Shaping a minibinder against a Kaiserbacteria peptidase-domain protein

A tyrosine on a beta strand, offering both an aromatic face and a polar tip, marked the site discussed here. It belonged to a peptidase S24/S26A/S26B/S26C domain-containing protein from Candidatus Kaiserbacteria, perhaps represented by just one domain. Nothing was measured: all structures and binding effects were computational predictions.

The target: MAGFGSPIDDGRDVGSLEAWLLADPDATYLISMDGDALLDAQIAPGDFLLTQRTRTVRAGDIVVAEIDGDYVVRFLRKNGRGEQYLEAANDAYPKLVPQESLNIEGKVIACIRKYGSE

The starting 91-residue helical minibinder: SDDDDKKELAKISAEYLKLLEKALKVLKAMKKDAKKNKKEAKKLMKQLWSFFDKAQKLFYKTKNKKIKKTLIKYNKVVVRIVEILIQMMMN

Predicted structure:
């Protein structure tokens, strides 16, 4: 919702998208993909990622996360012992195994690519 | 009661204004040097989400439509600030 131009269709109704968003315990926000770490998952630089706050995350989800002080967008993975790590969809990027911290800021639920007016 | 809800909104509104003042200072600092100010930005994000949850709790409790509208407005701004902070910390 925030981060892309508001359409004029239902945005005016108080019982509309805004009220639904507030009533949901999870908030959504929009960030742009700055790099190519998820290129092989069809997410390219300049794409917008609709990200949902702290919904239950599972291995295989794409997450916006803080890991050891850095903010990244990666696949969430689990090893055979149930330990979480982050993995790109690009062979140029290594696995990220948390040494000090891993904080999931949100789950990517949609990828939005704008054409035309770029 | 409606009077209790109005009192709670007044407290939430006072917290909102203080949080916006802090957010302006942090956003200005992040614009100058995001890496140096990352820890303060993380603190602000925790405070923004704490406020969001508090506002949402009153939103579910109250039947007062004007209070609901005000809480929606507050939480839209809060989420926008979180969005900006995350984007800056990724760049």
């Amino acid at each position: 919702m925030a981060g892309f131009g508001s359409p004029i269709d239902d945005g005016r109704d108080v019982g509309s998208l805004e009220a639904w968003l507030l009533a949901d315990p999870d908030a959504t926000y929009l960030i742009s993909m700055d790099g190519d770490a998820l290129l092989d998952a069809q997410i390219a630089p300049g794409d917008f990622l609709l990200t949902q706050r702290t919904r239950t995350v599972r291995a295989g989800d794409i997450v916006v996360a803080e890991i050891d002080g850095d903010y990244v967008v990666r696949f969430l993975r689990k090893n055979g012992r149930g330990e979480q790590y982050l993995e790109a969809a690009n062979d140029a990027y290594p696995k990220l195994v948390p040494q000090e911290s891993l904080n999931i800021e949100g789950k990517v639920i949609a990828c939005i690519r704008k054409y035309g007016s770029e | 009661s409606d009077d209790d809800d109005k009192k709670e909104l007044a407290k939430i509104s006072a917290e909102y204004l203080k949080l916006l003042e802090k957010a302006l200072k942090v956003l200005k600092a992040m614009k100058k040097d995001a890496k140096k100010n990352k820890k303060e930005a993380k603190k602000l994000m925790k405070q923004l989400w704490s406020f969001f949850d508090k506002a949402q709790k009153l939103f579910y409790k109250t039947k007062n439509k004007k209070i609901k509208k005000t809480l929606i407005k507050y939480n839209k701004v809060v989420v926008r600030i979180v969005e900006i902070l995350i984007q800056m910390m990724m760049n």

That tyrosine, Tyr71, initially met the binder's Lys42, Met45, Met89 and Met90. Further along, the binder's Ile86 rested on target Tyr29 and Ile31, its Trp49 and Phe52 covered target Ala27, and its Asp53 formed a salt bridge with target Arg53. Each variant mutated the template, meaning the best binder so far, and was compared with it. Mutations arrived in groups, so none could be judged alone.

1. Y60I with I86F came out far behind in the prediction. Neither residue at binder position 60 had a steady target contact. In helix 3, Phe86 kept target Tyr29 and exchanged Ile31 for Val64, Tyr71 and Glu105, while the binder's Met90 lost target Val73. The rigid ring may have crowded its neighbor.

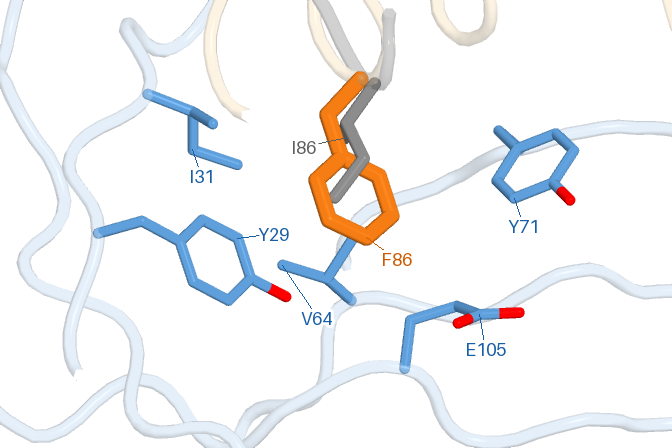
I86F beside target Tyr29, Ile31, Val64, Tyr71 and Glu105, with the old side chain gray, the new one orange and the target blue. In every panel, a dashed line is a polar contact in that particular model; the text follows the consensus of the predictions, so the two can differ.

2. D53Y and Q56L, both in helix 2, were predicted to impair binding. The binder's Tyr53 packed against target Arg53 and Pro25, hydrogen bonding to the proline's backbone, and Leu56 newly reached target Ala23 and Pro25. The salt bridge was gone, however, and the added packing apparently did not compensate.

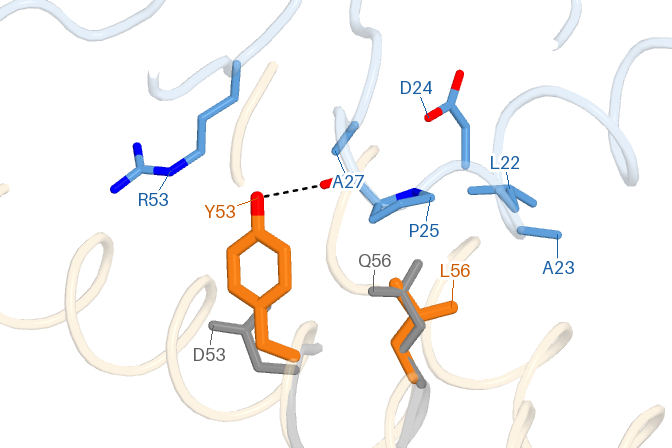
Q56L and D53Y near target Ala23, Pro25 and Arg53.

3. Y60M plus L71H was expected to be a much weaker binder, and its placement on the target was uncertain. Neither original side chain had held a steady contact. A polar histidine replacing leucine might have disturbed the binder's own fold.

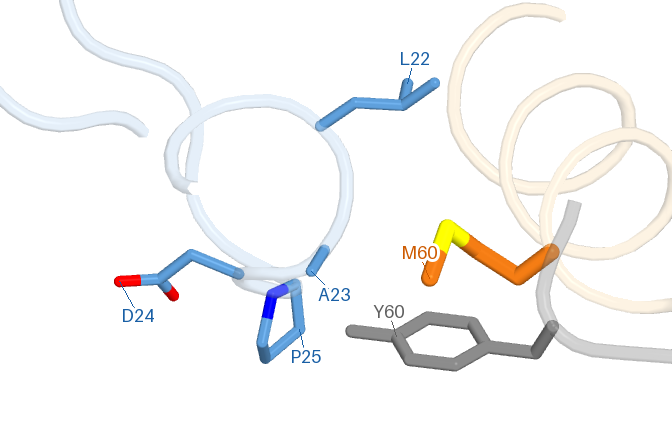
Y60M, with the variant overlaid on the earlier pose, near target Leu22, Ala23, Asp24 and Pro25.

4. E83Q with M90L was predicted to stabilize the complex and became the template. The binder's Gln83 shed a charge but kept the hydrogen bond to the backbone of target Leu30. In the terminal loop, Leu90 lay against target Tyr71, Val72 and Val73, where methionine had met Ile31, Tyr71 and Val73. A less flexible hydrophobic side chain plausibly suited this nonpolar patch.

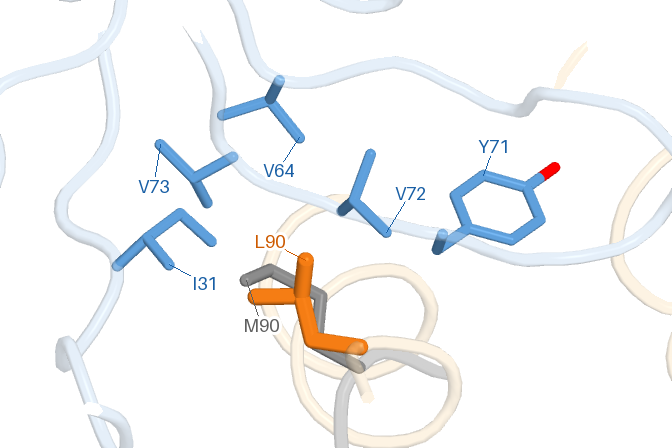
M90L among target Ile31, Val64, Tyr71, Val72 and Val73.

5. F52L, A55G and L90I together fell far behind in the prediction. The binder's Leu52 lost the ring's contacts with target Phe4 and Ala27, Gly55 gave up a faint touch on Phe4, and Ile90 missed target Val72. Packing thinned in two regions, and glycine may also have loosened helix 2.

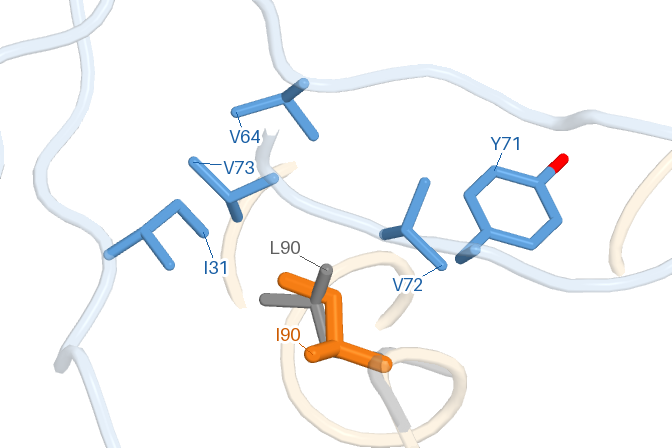
L90I beside target Ile31, Val64, Tyr71, Val72 and Val73.

6. I72M, L90R and N91Q were predicted to impair binding severely, and no reliable pose emerged. In the template, Ile72 had touched target Phe4, and Asn91 had grazed target Tyr71. Placing a charged arginine where Leu90 had covered hydrophobic strand residues was one likely difficulty.

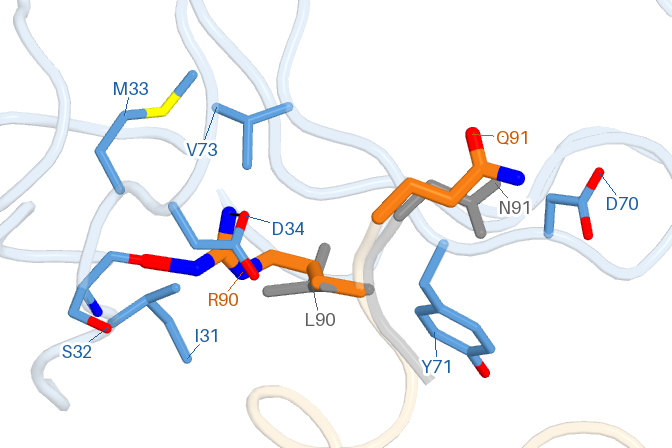
L90R and N91Q near target Ile31, Asp34, Asp70, Tyr71 and Val73.

7. L24E with M45K came out ahead in the prediction, and both were carried forward. Binder position 24, in helix 1, stayed off the target. In helix 2, Met45 had leaned on target Tyr71, whereas Lys45 lay along target Glu105 and formed a salt bridge with it. That charge pairing seemed the likelier source of the gain.

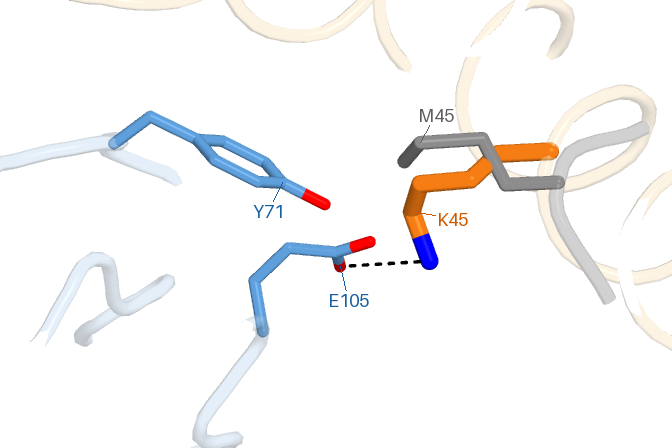
M45K beside target Tyr71 and Glu105.

8. K45M, D53G and Y60F were predicted to destabilize the complex greatly. The binder's Met45 returned to target Tyr71, Gly53 no longer reached target Arg53, and Phe60 lost a marginal contact with target Asp26. Giving up the salt bridges to both Glu105 and Arg53 probably accounted for much of the decline.

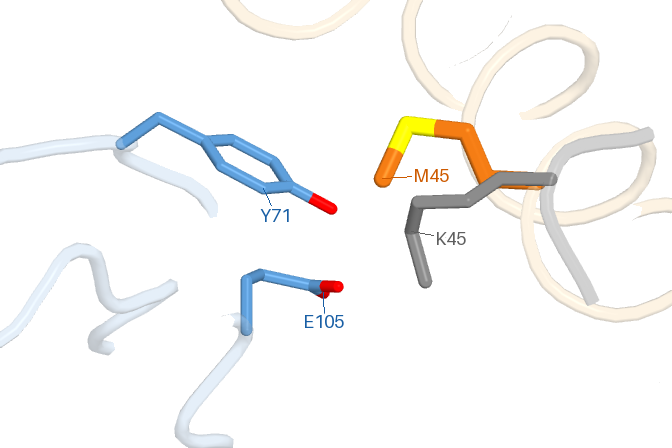
K45M beside target Tyr71 and Glu105.

9. V79A with L90Y gave what was expected to be a far weaker binder. Its Tyr90 kept the leucine's partners and added target Met33 and Asp34, including a hydrogen bond to the Asp34 backbone. Ala79, though, lost the valine's hold on target Tyr29. Either that gap or the bulk of the new ring could have outweighed the extra contacts.

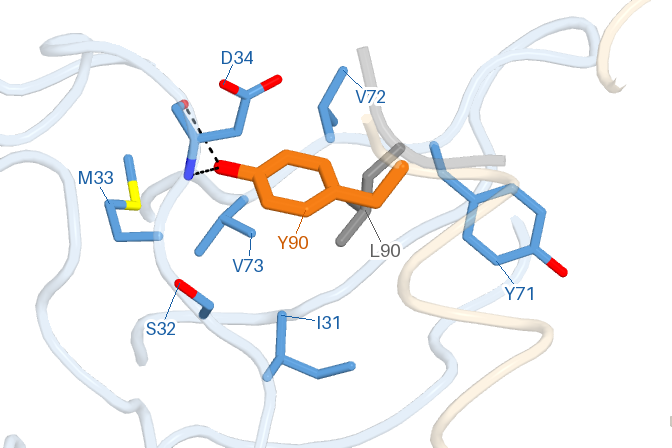
L90Y among target Ile31, Met33, Asp34, Tyr71, Val72 and Val73.

10. K45Y and Q56N came out behind in the prediction. The binder's Tyr45 still lay against target Glu105, but a neutral hydrogen bond replaced the salt bridge, suggesting that charge mattered there. Position 56 only brushed the target before and after.

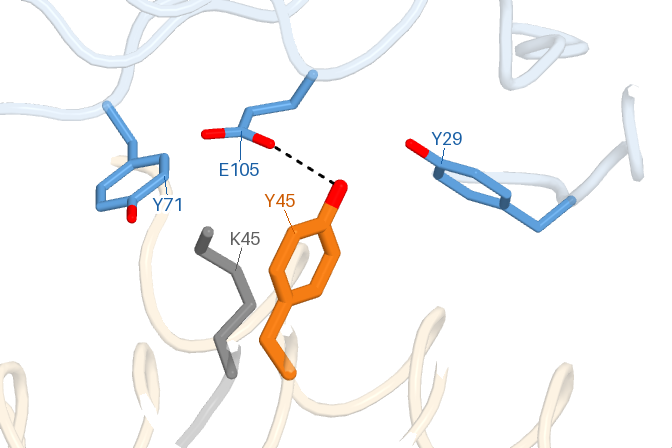
K45Y near target Tyr29, Tyr71 and Glu105.

11. For K45N, M89W and L90Y, the prediction was much impaired binding, without a dependable pose. Asparagine removed the charge that had faced target Glu105. Two large rings also replaced the binder residues packed against target Tyr71, perhaps more than that surface could accommodate.

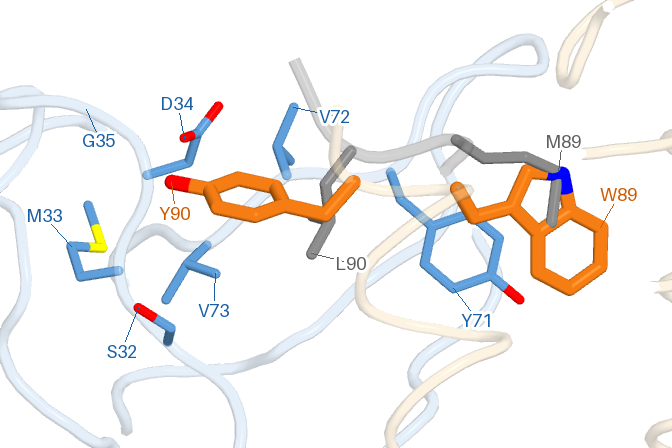
L90Y and M89W near target Met33, Asp34, Tyr71, Val72 and Val73.

12. Q87E with L90M was predicted to destabilize the complex substantially. The binder's Glu87 kept the hydrogen bond to the backbone of target Ser32 while its packing moved to Ile31, and Met90 retained all the leucine's partners. Its Gln83 slipped off target Tyr29. These modest changes hardly explained so large an effect.

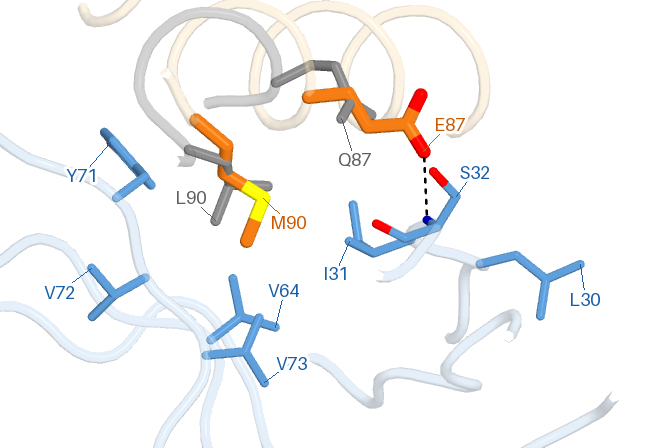
L90M and Q87E near target Ile31, Ser32, Tyr71, Val72 and Val73.

13. D53E and M89K landed far behind in the prediction. The binder's Glu53 still paired with target Arg53, and Lys89 still touched target Tyr71, but the pose shifted and Lys42 lost that tyrosine. The longer acid or the new charge beside the ring may have displaced the binder.

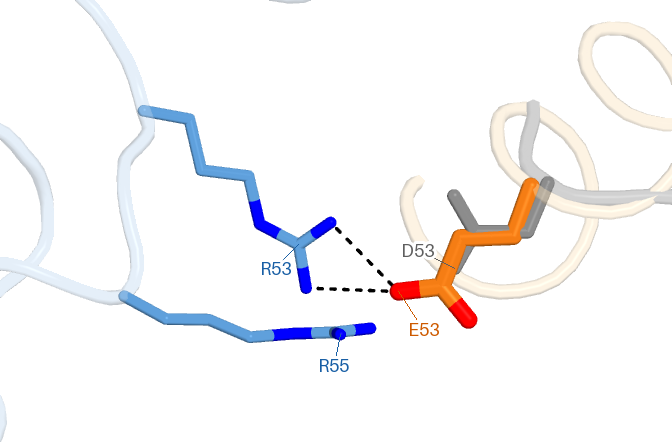
D53E beside target Arg53 and Arg55.

14. D53S plus Y60E was expected to be a weaker binder. Its short, neutral Ser53 merely grazed target Arg53, and Glu60 lost the tyrosine's faint contact with target Asp26. A new salt bridge from binder Lys76 to target Glu18 apparently did not make up for the broken one.

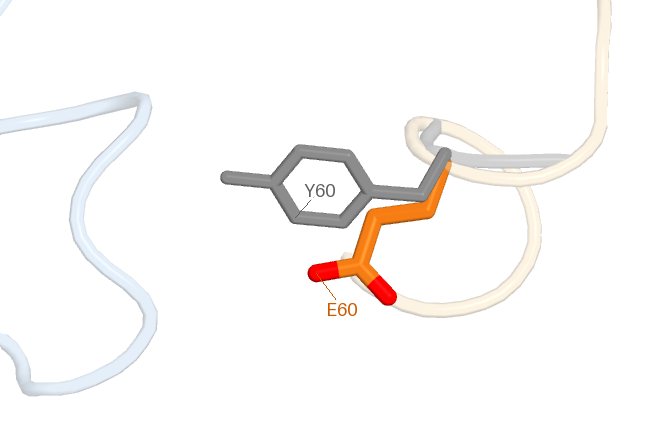
Y60E, with the old binder overlaid on the new pose and no target residue close enough to draw.

15. D53Y, Q56N and Y60N were predicted to impair binding sharply. The binder's Tyr53 offered target Arg53 a hydrogen bond in place of the salt bridge, and both asparagines lost light contacts with target Asp26. Once again, a neutral partner seemed a poor match for the arginine.

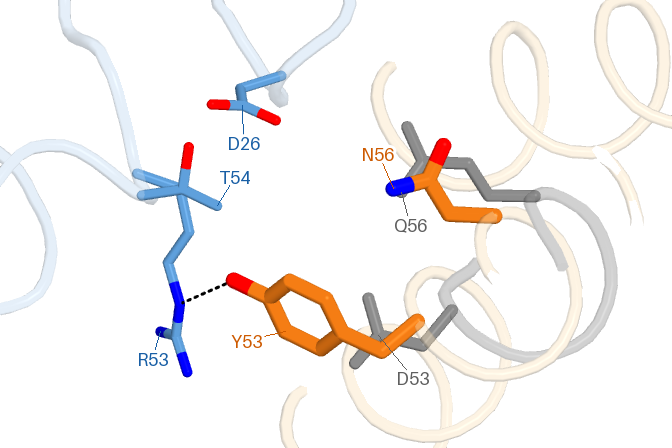
D53Y and Q56N near target Asp26, Arg53 and Thr54.

16. I72A, R80D and I86L, all in helix 3, were predicted to improve binding and formed the next template. The binder's Ala72 met target Leu22, where isoleucine had lacked a steady partner in the outgoing template, and position 80 stayed clear of the target. Leu86 kept target Tyr29 and traded Ile31 for Tyr71 and Glu105. The smaller alanine and differently branched leucine may have let the helix seat better.

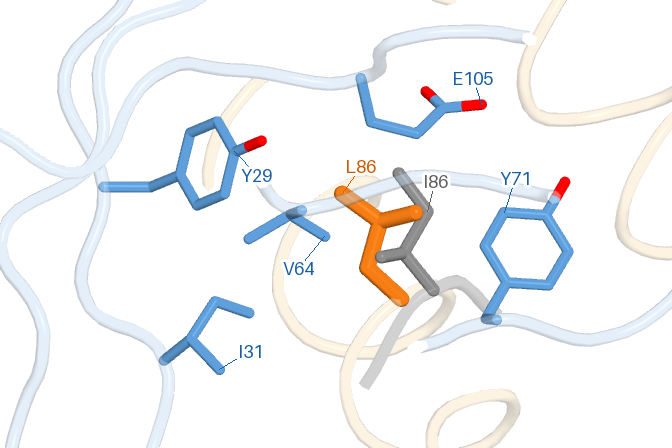
I86L among target Tyr29, Ile31, Val64, Tyr71 and Glu105.

17. F59Y, L86F and Q87V came out far behind in the prediction. The binder's Tyr59 lost the phenylalanine's packing on target Ala19 and Ala23, and Val87 could not hydrogen bond to target Ser32. Phe86 kept the leucine's partners, but Gln83 lost target Tyr29. The vanished contacts offered a plausible explanation.

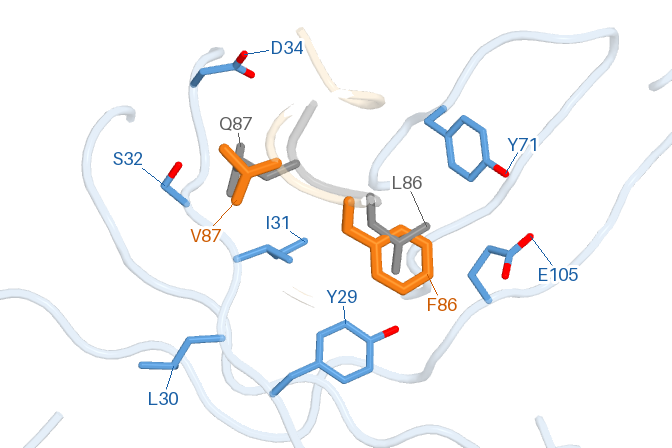
L86F and Q87V near target Tyr29, Ile31, Ser32, Tyr71 and Glu105.

Variant 16 was the best design overall and was expected to be a far stronger binder than the start, with a confidently modelled interface. It carried L24E, M45K, I72A, R80D, E83Q, I86L and M90L.

Its sequence: SDDDDKKELAKISAEYLKLLEKAEKVLKAMKKDAKKNKKEAKKLKKQLWSFFDKAQKLFYKTKNKKIKKTLAKYNKVVVDIVQILLQMMLN

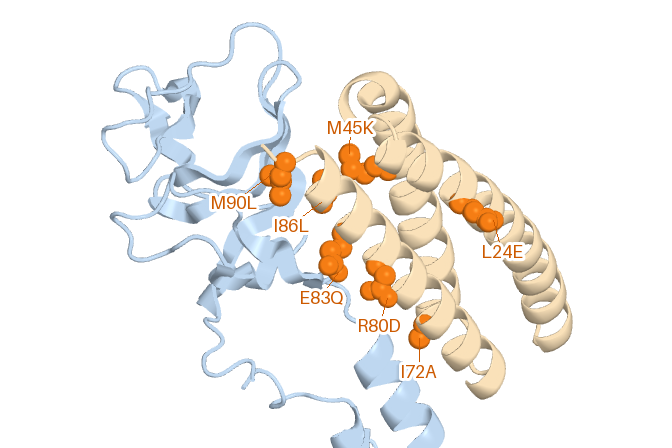
The final complex, with the target pale blue, the binder pale orange and side chains differing from the start as orange spheres.

At the center of this site, the predictions favored medium-sized hydrophobic side chains: the binder's Leu86, Met89 and Leu90 around target Tyr71, and Val79 on target Tyr29. Beside them, the neutral amides Gln83 and Gln87 bonded to the backbone of target Leu30 and Ser32. The binder's Trp49 and Phe52 covered target Ala27, while Phe59 and the small Ala72 fitted against the target helix bearing Ala19, Leu22 and Ala23.

Around that core, the predictions favored complementary charges, especially binder Lys45 for target Glu105 and binder Asp53 for target Arg53. Binder lysines 38, 42, 65 and 69 also paired with target Asp70, Glu66, Asp13 and Glu18, respectively, though these were never varied.

The predictions argued against aromatic rings at binder positions 86, 89 and 90, charges at 87, 89 and 90, and replacing Lys45 or Asp53, with the caveat that each such mutation had companions. Every variant replacing the binder's Tyr60 also fell behind, although that residue scarcely met the target. Extra contacts alone did not ensure better predicted binding.